# Designing an antibody Fv against a DNA cytosine methyltransferase from Bacilli

Target sequence: MIVNAVDLFCGVGGLTCGVQKTGINVIAGYDIAKECQYSYEYNNKARFIHKDIKEISDDEISALYPENTDIRLLMGCAPCQPFSAYSHRYKESETRKQKMDLLDYFGKQVELVQPEIVSMENVPQLRNDPVFEKFITLLKSNNYLLIGKSFMLQNMVFLKKEKDFYC

Starting Fv, numbered sequentially along each chain: VH: EVQLVESGGGLVQPDGSLRLSCAVSGYTISWLSNLNWIRQAPGKGLEWVASVMGYTVRYYNPSVKGRITISRDDSKNTFYLQMNSLRAEDTAVYYCARDDDDLSFIIFAVWGQGTLVTVSS VL: DIQLTQSPSSLSASVGDRVTITCRASQSVSNDKGNNLNWYQQKPGKAPKLLIYAASSLQSGVPSRFSGSGSGTDFTLTISSLQPEDFATYYCQQGYSYPLTFGQGTKVEIK

Predicted structure:
Amino acid sequence: MIVNAVDLFCGVGGLTCGVQKTGINVIAGYDIAKECQYSYEYNNKARFIHKDIKEISDDEISALYPENTDIRLLMGCAPCQPFSAYSHRYKESETRKQKMDLLDYFGKQVELVQPEIVSMENVPQLRNDPVFEKFITLLKSNNYLLIGKSFMLQNMVFLKKEKDFYC
Amino acid sequence: EVQLVESGGGLVQPDGSLRLSCAVSGYTISWLSNLNWIRQAPGKGLEWVASVMGYTVRYYNPSVKGRITISRDDSKNTFYLQMNSLRAEDTAVYYCARDDDDLSFIIFAVWGQGTLVTVSS
Amino acid sequence: DIQLTQSPSSLSASVGDRVTITCRASQSVSNDKGNNLNWYQQKPGKAPKLLIYAASSLQSGVPSRFSGSGSGTDFTLTISSLQPEDFATYYCQQGYSYPLTFGQGTKVEIK
């Protein structure tokens, strides 16, 4: 069983590194911050794609997975801190827009790719936000089952219900 | 300010078809948007017709099942109601509405002014 | 399907009166995220306007004389001091489950 993953909002590769230690191959990480590329690729031996998530074409991520992939994992880090929290003290409207954009574009890719597994890190910091509840509702409506929230405290793992149908 | 404007209403014969449009301004439709159609027959109450969330999650009132399709075109910031096999009971003012981005349950926070559909033999 | 029943179907009241409209759901519309019951005002020839969401939260720009309360199956819209512009029909709506449903409406006439 071959599991391949794509990491959205990969940064310097903390999530990629953790996932690869479990034996999962991370084929690429996306981030708009080009300065992360060297650290990401050096630490993880994985491809870095410098791109704004808003500019990812509809079939681009699906095409990254090798044809022999049995299970596609799409993963990302939910925002754990507002970008401006440390530099500007408090700008709630800017932070909220960043959360909406992240979840909106990540969820769009989940719907387009239809991966067997979806993983998000830093979920507890989003728990009471209405945008996050809409995101969860849309995943459930796409036949995703939440299976991992209570285990790791900071991670949510969703399993698409149709994966076992093949066997 | 967010505005919704319906168009495409008019007179249509039974078993006919009609496509309604809802043009959105002051707000960019996104994957997280909840987009809705509600109708009101003359002298009657409000009746929910259809909703779309994301690109593929669609809900329909059982009364219109199989005859009506909701769709969206984010490049035009517009969503649609395709109505087929129209019946006299489909005569109504049709409103488009969307949710509030700050809420996690279904409300109709912003409404258009409505477009009249008349199904007459 | 969740049926919403409003009471009364119509009423007449004077300017300054306190008006109360009830909405009863055939099953609970409350969950861990709140009370999924909303109130709308519709004036003749106009689109509905959201007044109250989540049973008791006042929508931005709505006068403070409007308030909502209730949970589970029983909900109330109150107008504390009726004004001439409050002549309208009022609807409750549940956002708990599909199909989404409205109450039959309550017409408020000013006498």

All structures and binding outcomes here are computed predictions, and none comes from an assay.

## Trial 1

Problem: What happens when VH W31R in CDR-H1 is combined with VH G54P in CDR-H2?

Solution: The pair is predicted to bind far worse than the starting design, which remains the incumbent. VH Trp31 rests against target Asp104, Gly107, Lys108, Glu111, Phe135 and Leu138, and hydrogen bonds to Glu111 and, through backbone, to Asp104. VH Gly54 only grazes target Glu111 and Leu138. The variant has no reliable modelled pose, so its contacts are unknown. Arginine may replace the broad ring poorly, or proline may strain the loop, and this trial cannot separate the two.

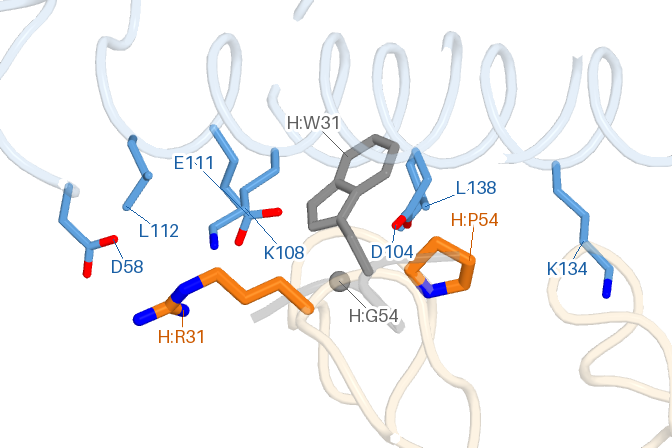
VH W31R and G54P overlaid on the incumbent's pose near target Asp104, Lys108, Glu111 and Leu138, with old side chains gray, new ones orange and target residues blue. Only one of the repeated predictions is pictured each time, with dashes for its possible hydrogen bonds; only those that persist from model to model count as bonds in the text.

## Trial 2

Problem: How does the design respond to VL K33I in CDR-L1?

Solution: The result is a large predicted loss. VL Lys33 lies against target Glu133 and forms a salt bridge with it, the light chain's one clear link to the target. The variant cannot be placed with confidence. Isoleucine has no charge to offer a carboxylate, which may explain the loss.

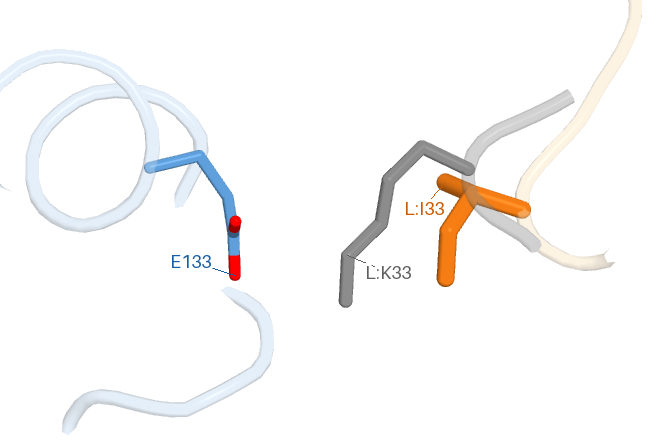
VL K33I superimposed on the incumbent's pose beside target Glu133.

## Trial 3

Problem: What is the effect of VH D99A in CDR-H3?

Solution: Predicted binding is reduced. In the incumbent, VH Asp99 forms a salt bridge with target Lys134. No dependable pose emerges for the variant, but alanine's methyl group cannot pair with lysine, so the missing charge is a plausible cause.

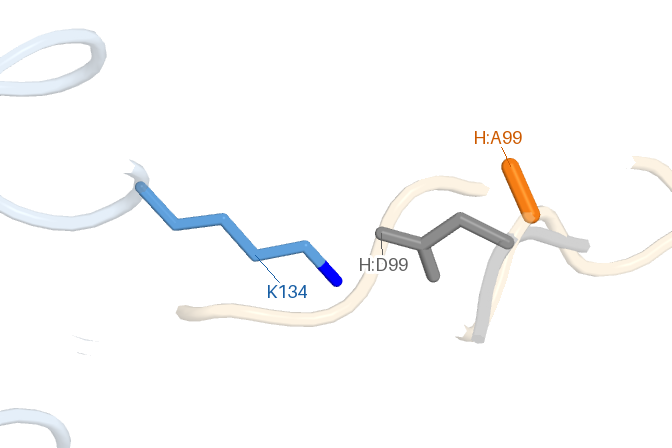
VH A99, from the D99A substitution, shown with target Lys134.

## Trial 4

Problem: How does an aromatic residue fare in CDR-L1, with VL K33Y?

Solution: The substitution is predicted to weaken binding sharply, and the variant's placement is uncertain. Tyrosine can donate a hydrogen bond, but it cannot reproduce the salt bridge from VL Lys33 to target Glu133. Two quite different neutral residues now give the same outcome, which suggests that the positive charge matters.

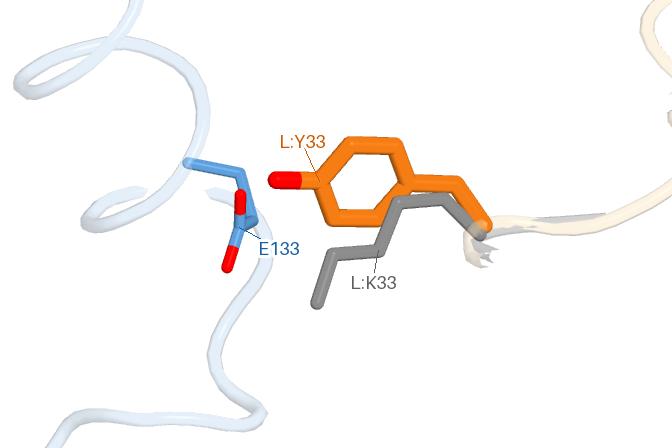
VL K33Y laid onto the incumbent's pose next to target Glu133.

## Trial 5

Problem: What does a small polar residue do in CDR-H3, with VH D99S?

Solution: This variant is predicted to bind worse. Its pose is unresolved, so there is no telling whether the hydroxyl reaches target Lys134. Serine, like alanine, is shorter than aspartate and uncharged, so polarity alone seems a poor substitute for the salt bridge.

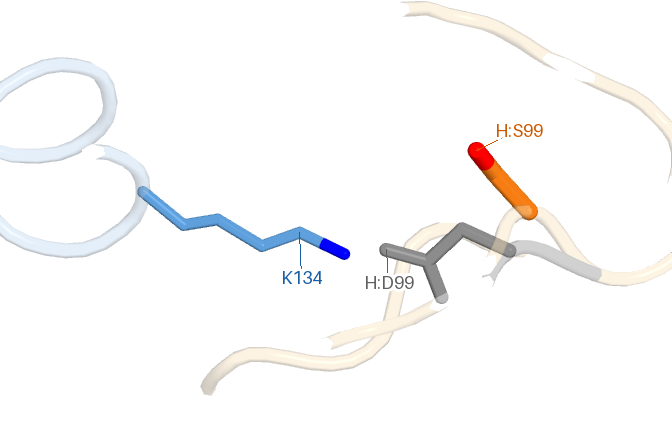
VH D99S shown with target Lys134.

## Trial 6

Problem: What follows from making VH W31I in CDR-H1?

Solution: The substitution is predicted to be damaging, and no trustworthy pose is found. Isoleucine is hydrophobic, but it probably cannot span the surface that VH Trp31 covers from target Asp104 to Leu138. It also lacks a side-chain donor for the hydrogen bond to target Glu111.

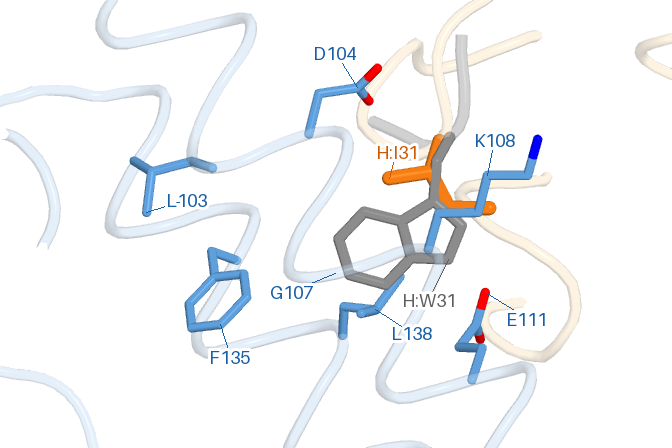
VH W31I among target Asp104, Gly107, Lys108, Glu111, Phe135 and Leu138.

## Trial 7

Problem: How do VH L32W in CDR-H1 and VH V57K in CDR-H2 perform together?

Solution: Predicted binding is greatly reduced. VH Leu32 nestles against target Asp104, Lys134 and Phe135, with a backbone hydrogen bond to Asp104, while VH Val57 touches target Leu138 and Ser141. The variant has no well-defined pose. Tryptophan could overfill the first site, and lysine could bring an unpaired charge to the second. Either or both may be responsible.

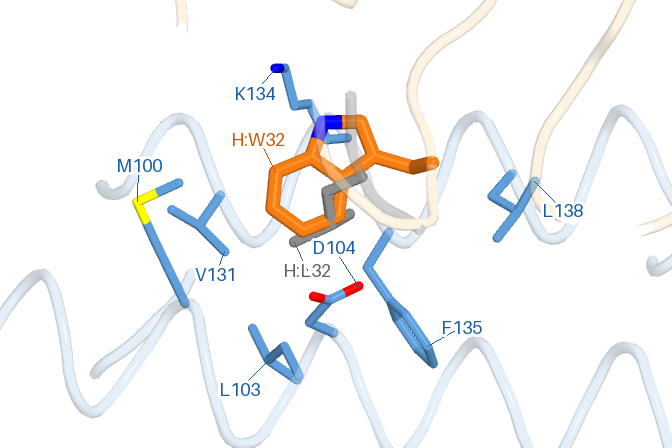
VH L32W with target Leu103, Asp104, Val131, Lys134, Phe135 and Leu138.

## Trial 8

Problem: What does VH M53W in CDR-H2 do to the design?

Solution: It is predicted to bind far worse. The flexible VH Met53 lies against target Leu138, whereas the tryptophan variant cannot be positioned reliably. The wide, rigid double ring may not fit this space, although no modelled contact confirms that.

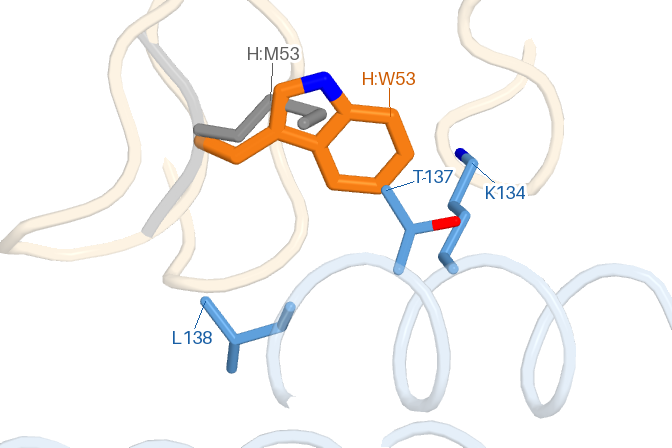
VH M53W near target Lys134, Thr137 and Leu138.

## Trial 9

Problem: What happens with an acidic residue in CDR-H1, through VH W31D?

Solution: The outcome is a predicted loss, and the variant's contacts remain undetermined. Aspartate gives up the large surface of VH Trp31. Although target Lys108 is nearby, so are target Asp104 and Glu111, which could repel it. Together with the isoleucine result, this points to a need for the ring's size and its hydrogen bond donor.

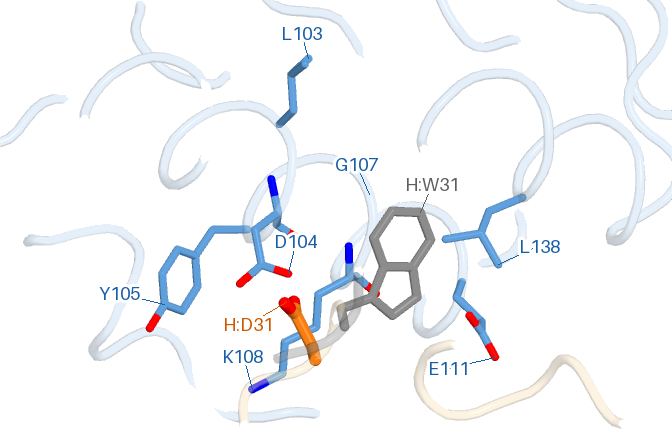
VH W31D overlaid on the incumbent's pose near target Asp104, Lys108, Glu111 and Leu138.

## Trial 10

Problem: What comes of pairing VH W31H in CDR-H1 with VH Y55E in CDR-H2?

Solution: The pair is predicted to weaken binding greatly, and it yields no credible pose. VH Tyr55 leans on target Lys108 and Glu111, with a backbone hydrogen bond to Glu111, so it shares these partners with VH Trp31. Histidine offers a smaller ring than tryptophan, and glutamate would put a negative charge near target Glu111. Their separate effects are unknown.

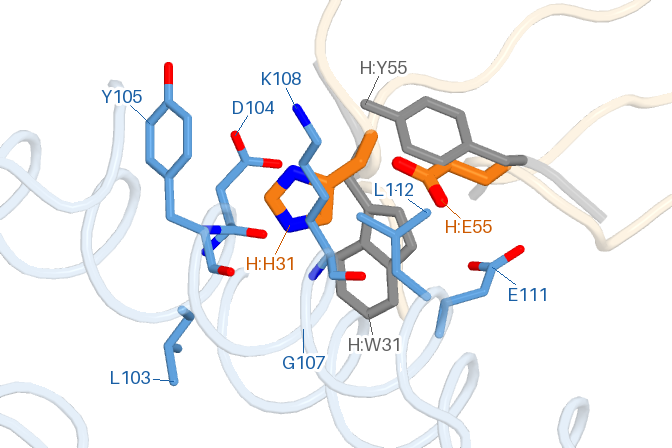
VH W31H and Y55E superimposed on the incumbent's pose around target Asp104, Gly107, Lys108 and Glu111.

## Trial 11

Problem: How does the design respond to VH S30R in CDR-H1?

Solution: The variant is predicted to bind far better and becomes the incumbent. VH Ser30 made a hydrogen bond to target Asp104. Arginine lies against that residue and reaches on to form a salt bridge with target Asp101. A long, positive side chain appears well suited to this acidic stretch of helix.

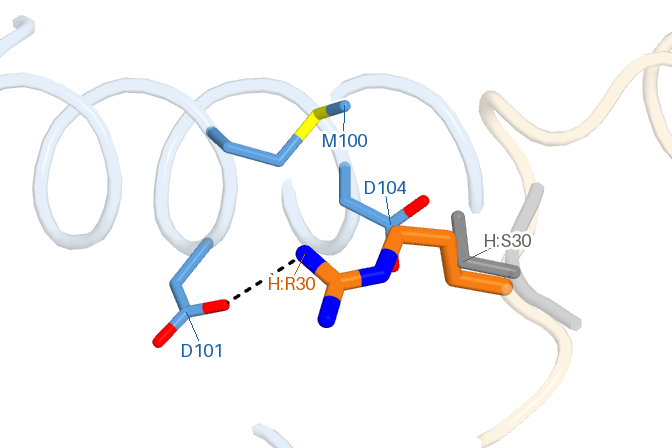
VH S30R with target Met100, Asp101 and Asp104.

## Trial 12

Problem: What is the effect of VH D101G in CDR-H3?

Solution: Predicted binding is reduced, so the S30R design stays the incumbent. VH Asp101 rested on target Met100, while glycine only brushes target Met100, Val131 and Lys134. The neighbouring VH Asp100 loses its backbone hydrogen bond to target Lys134, although VH Val57 gains contact with target Leu138. Removing the side chain probably costs packing and loosens the loop.

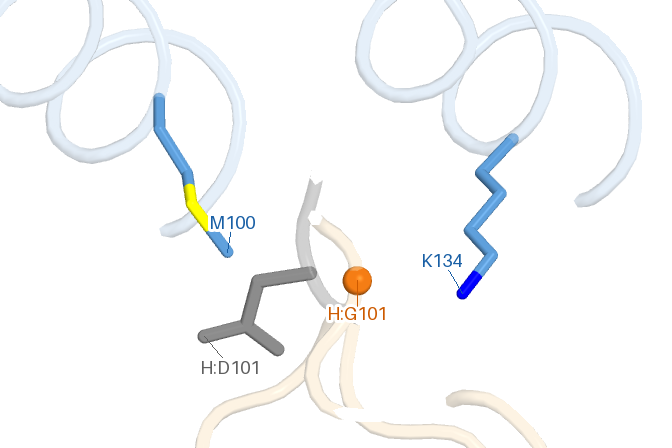
VH D101G beside target Met100 and Lys134.

## Trial 13

Problem: How does VH M53Y in CDR-H2 compare with the incumbent?

Solution: It is predicted to strengthen binding and is carried forward alongside S30R. VH Tyr53 keeps methionine's contact with target Leu138, adds packing against target Lys134 and hydrogen bonds to that lysine's backbone. Target Lys134 also gains a backbone hydrogen bond from VH Leu32 and a hydrogen bond from VH Asn34. VH Tyr55 gains packing on target Glu111, while VH Trp31 loses contact with target Gly107, Phe135 and Leu138.

The contrast with tryptophan in trial 8 suggests that aromatic bulk is not enough. Tyrosine's narrower ring and terminal hydroxyl may be what suit this site.

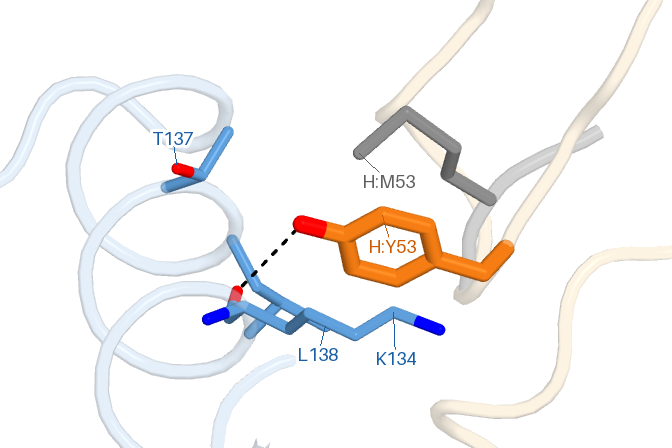
VH M53Y with target Lys134, Thr137 and Leu138.

## Trial 14

Problem: What happens when VH N34K in CDR-H1 accompanies VH V57I in CDR-H2?

Solution: The combination is predicted to be damaging and is not kept. VH Asn34 hydrogen bonded to target Lys134, but the lysine replacing it finds no stable partner, perhaps because the two positive charges repel. VH Val57 touched target Thr137 and Leu138, whereas isoleucine meets target Ser141 instead.

VH Trp31 recovers the three contacts it lost in trial 13. However, VH Leu32 loses its hydrogen bond to target Lys134, VH Tyr53 its packing on that lysine, and VH Tyr55 its packing on target Glu111. The weaker hold on target Lys134 may explain the result, though neither substitution can be singled out.

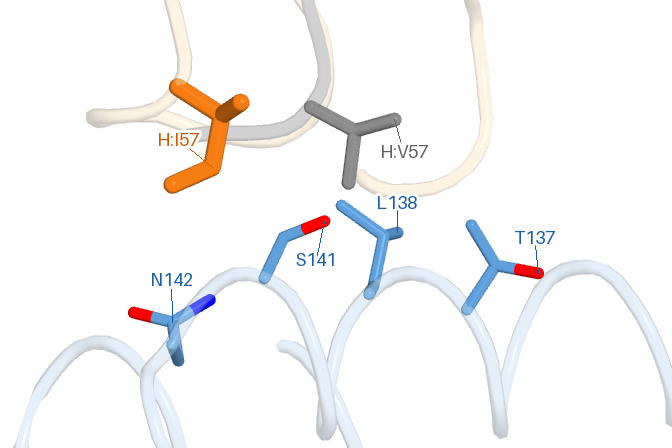
VH V57I near target Thr137, Leu138, Ser141 and Asn142.

## Trial 15

Problem: How do VH S33P in CDR-H1 and VH T56K in CDR-H2 fare as a pair?

Solution: They produce a large predicted loss, with no convincing pose. VH Ser33 makes only glancing contact with target Lys134. VH Thr56 hydrogen bonds to target Glu111, Ser141 and Asn142, and also rests on Asn142. A long lysine may disrupt this compact network despite the nearby glutamate, or proline may distort CDR-H1.

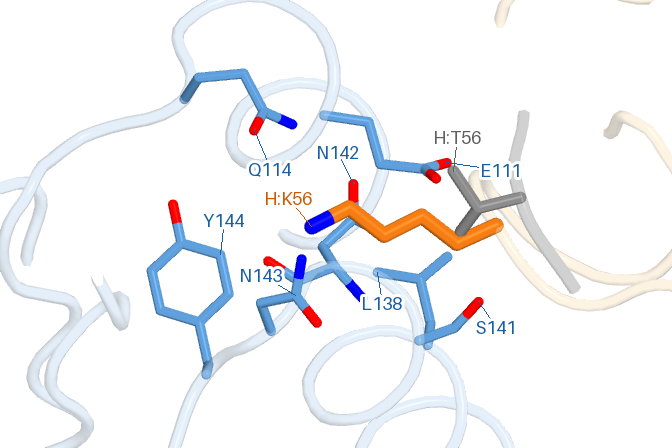
VH T56K laid onto the incumbent's pose near target Glu111, Ser141 and Asn142.

## Trial 16

Problem: What results from combining VH N34P in CDR-H1 with VH T56S in CDR-H2?

Solution: Predicted binding is improved, and the pair joins the incumbent. VH Pro34 packs against target Lys134 in place of asparagine's hydrogen bond. VH Ser56 retains the hydrogen bonds to target Glu111, Ser141 and Asn142, while giving up a backbone bond to Ser141 and the packing on Asn142. Elsewhere, framework VH Asp74 gains a salt bridge with target Lys108, and VH Leu32 loses its backbone bond to target Lys134. The preserved hydroxyl and the new salt bridge may both help, but the gain cannot be assigned to either substitution alone.

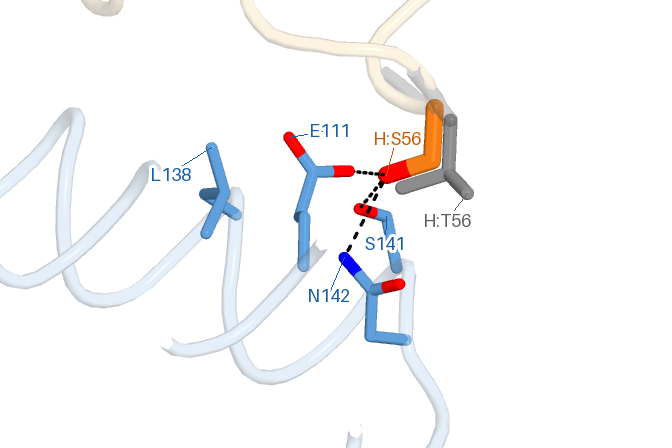
VH T56S with target Glu111, Leu138, Ser141 and Asn142.

## The final design

The best design carries VH S30R, N34P, M53Y and T56S, with VL unchanged. It is predicted to bind far better than the start, and its interface is modelled with confidence.

Final sequence: VH: EVQLVESGGGLVQPDGSLRLSCAVSGYTIRWLSPLNWIRQAPGKGLEWVASVYGYSVRYYNPSVKGRITISRDDSKNTFYLQMNSLRAEDTAVYYCARDDDDLSFIIFAVWGQGTLVTVSS VL: DIQLTQSPSSLSASVGDRVTITCRASQSVSNDKGNNLNWYQQKPGKAPKLLIYAASSLQSGVPSRFSGSGSGTDFTLTISSLQPEDFATYYCQQGYSYPLTFGQGTKVEIK

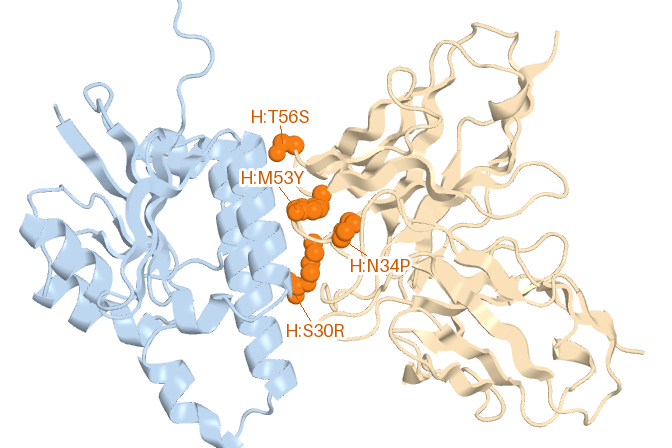
The whole final complex, with the target pale blue, the binder pale orange and the side chains that differ from the start as orange spheres.

## What this target wants from a binder

The predictions favor a binder that covers the target's helices mainly with CDR-H1 and CDR-H2. At VH position 30 they favor a long, positive side chain: in the final model, arginine forms salt bridges with target Asp101 and Asp104, despite lying close to target Lys97. VH position 31 favors tryptophan, which covers target Asp104, Gly107, Lys108 and Glu111. Beside it, VH Leu32 fills a largely hydrophobic patch that includes target Leu103, Val131, Phe135 and Leu138.

Around target Lys134, the favored design has tyrosine at VH position 53 and proline at VH position 34. A small hydroxyl residue at VH position 56 serves target Glu111, Ser141 and Asn142, flanked by VH Tyr55 on Glu111 and VH Val57 on Thr137 and Leu138. The support for VH Pro34 and Ser56 comes only from their joint trial. Further salt bridges join VH Asp74 to target Lys108 and VH Asp102 to target Arg96.

The predictions argue against shrinking VH Trp31, placing tryptophan at VH position 53 or cutting VH Asp101 back to glycine. They also favor keeping the charges of VH Asp99 and VL Lys33, although that evidence comes from the starting design and neither salt bridge appears in the final model. Lysine at VH position 34, 56 or 57 occurs only in pairs predicted to bind worse, so it calls for caution without being established as the cause.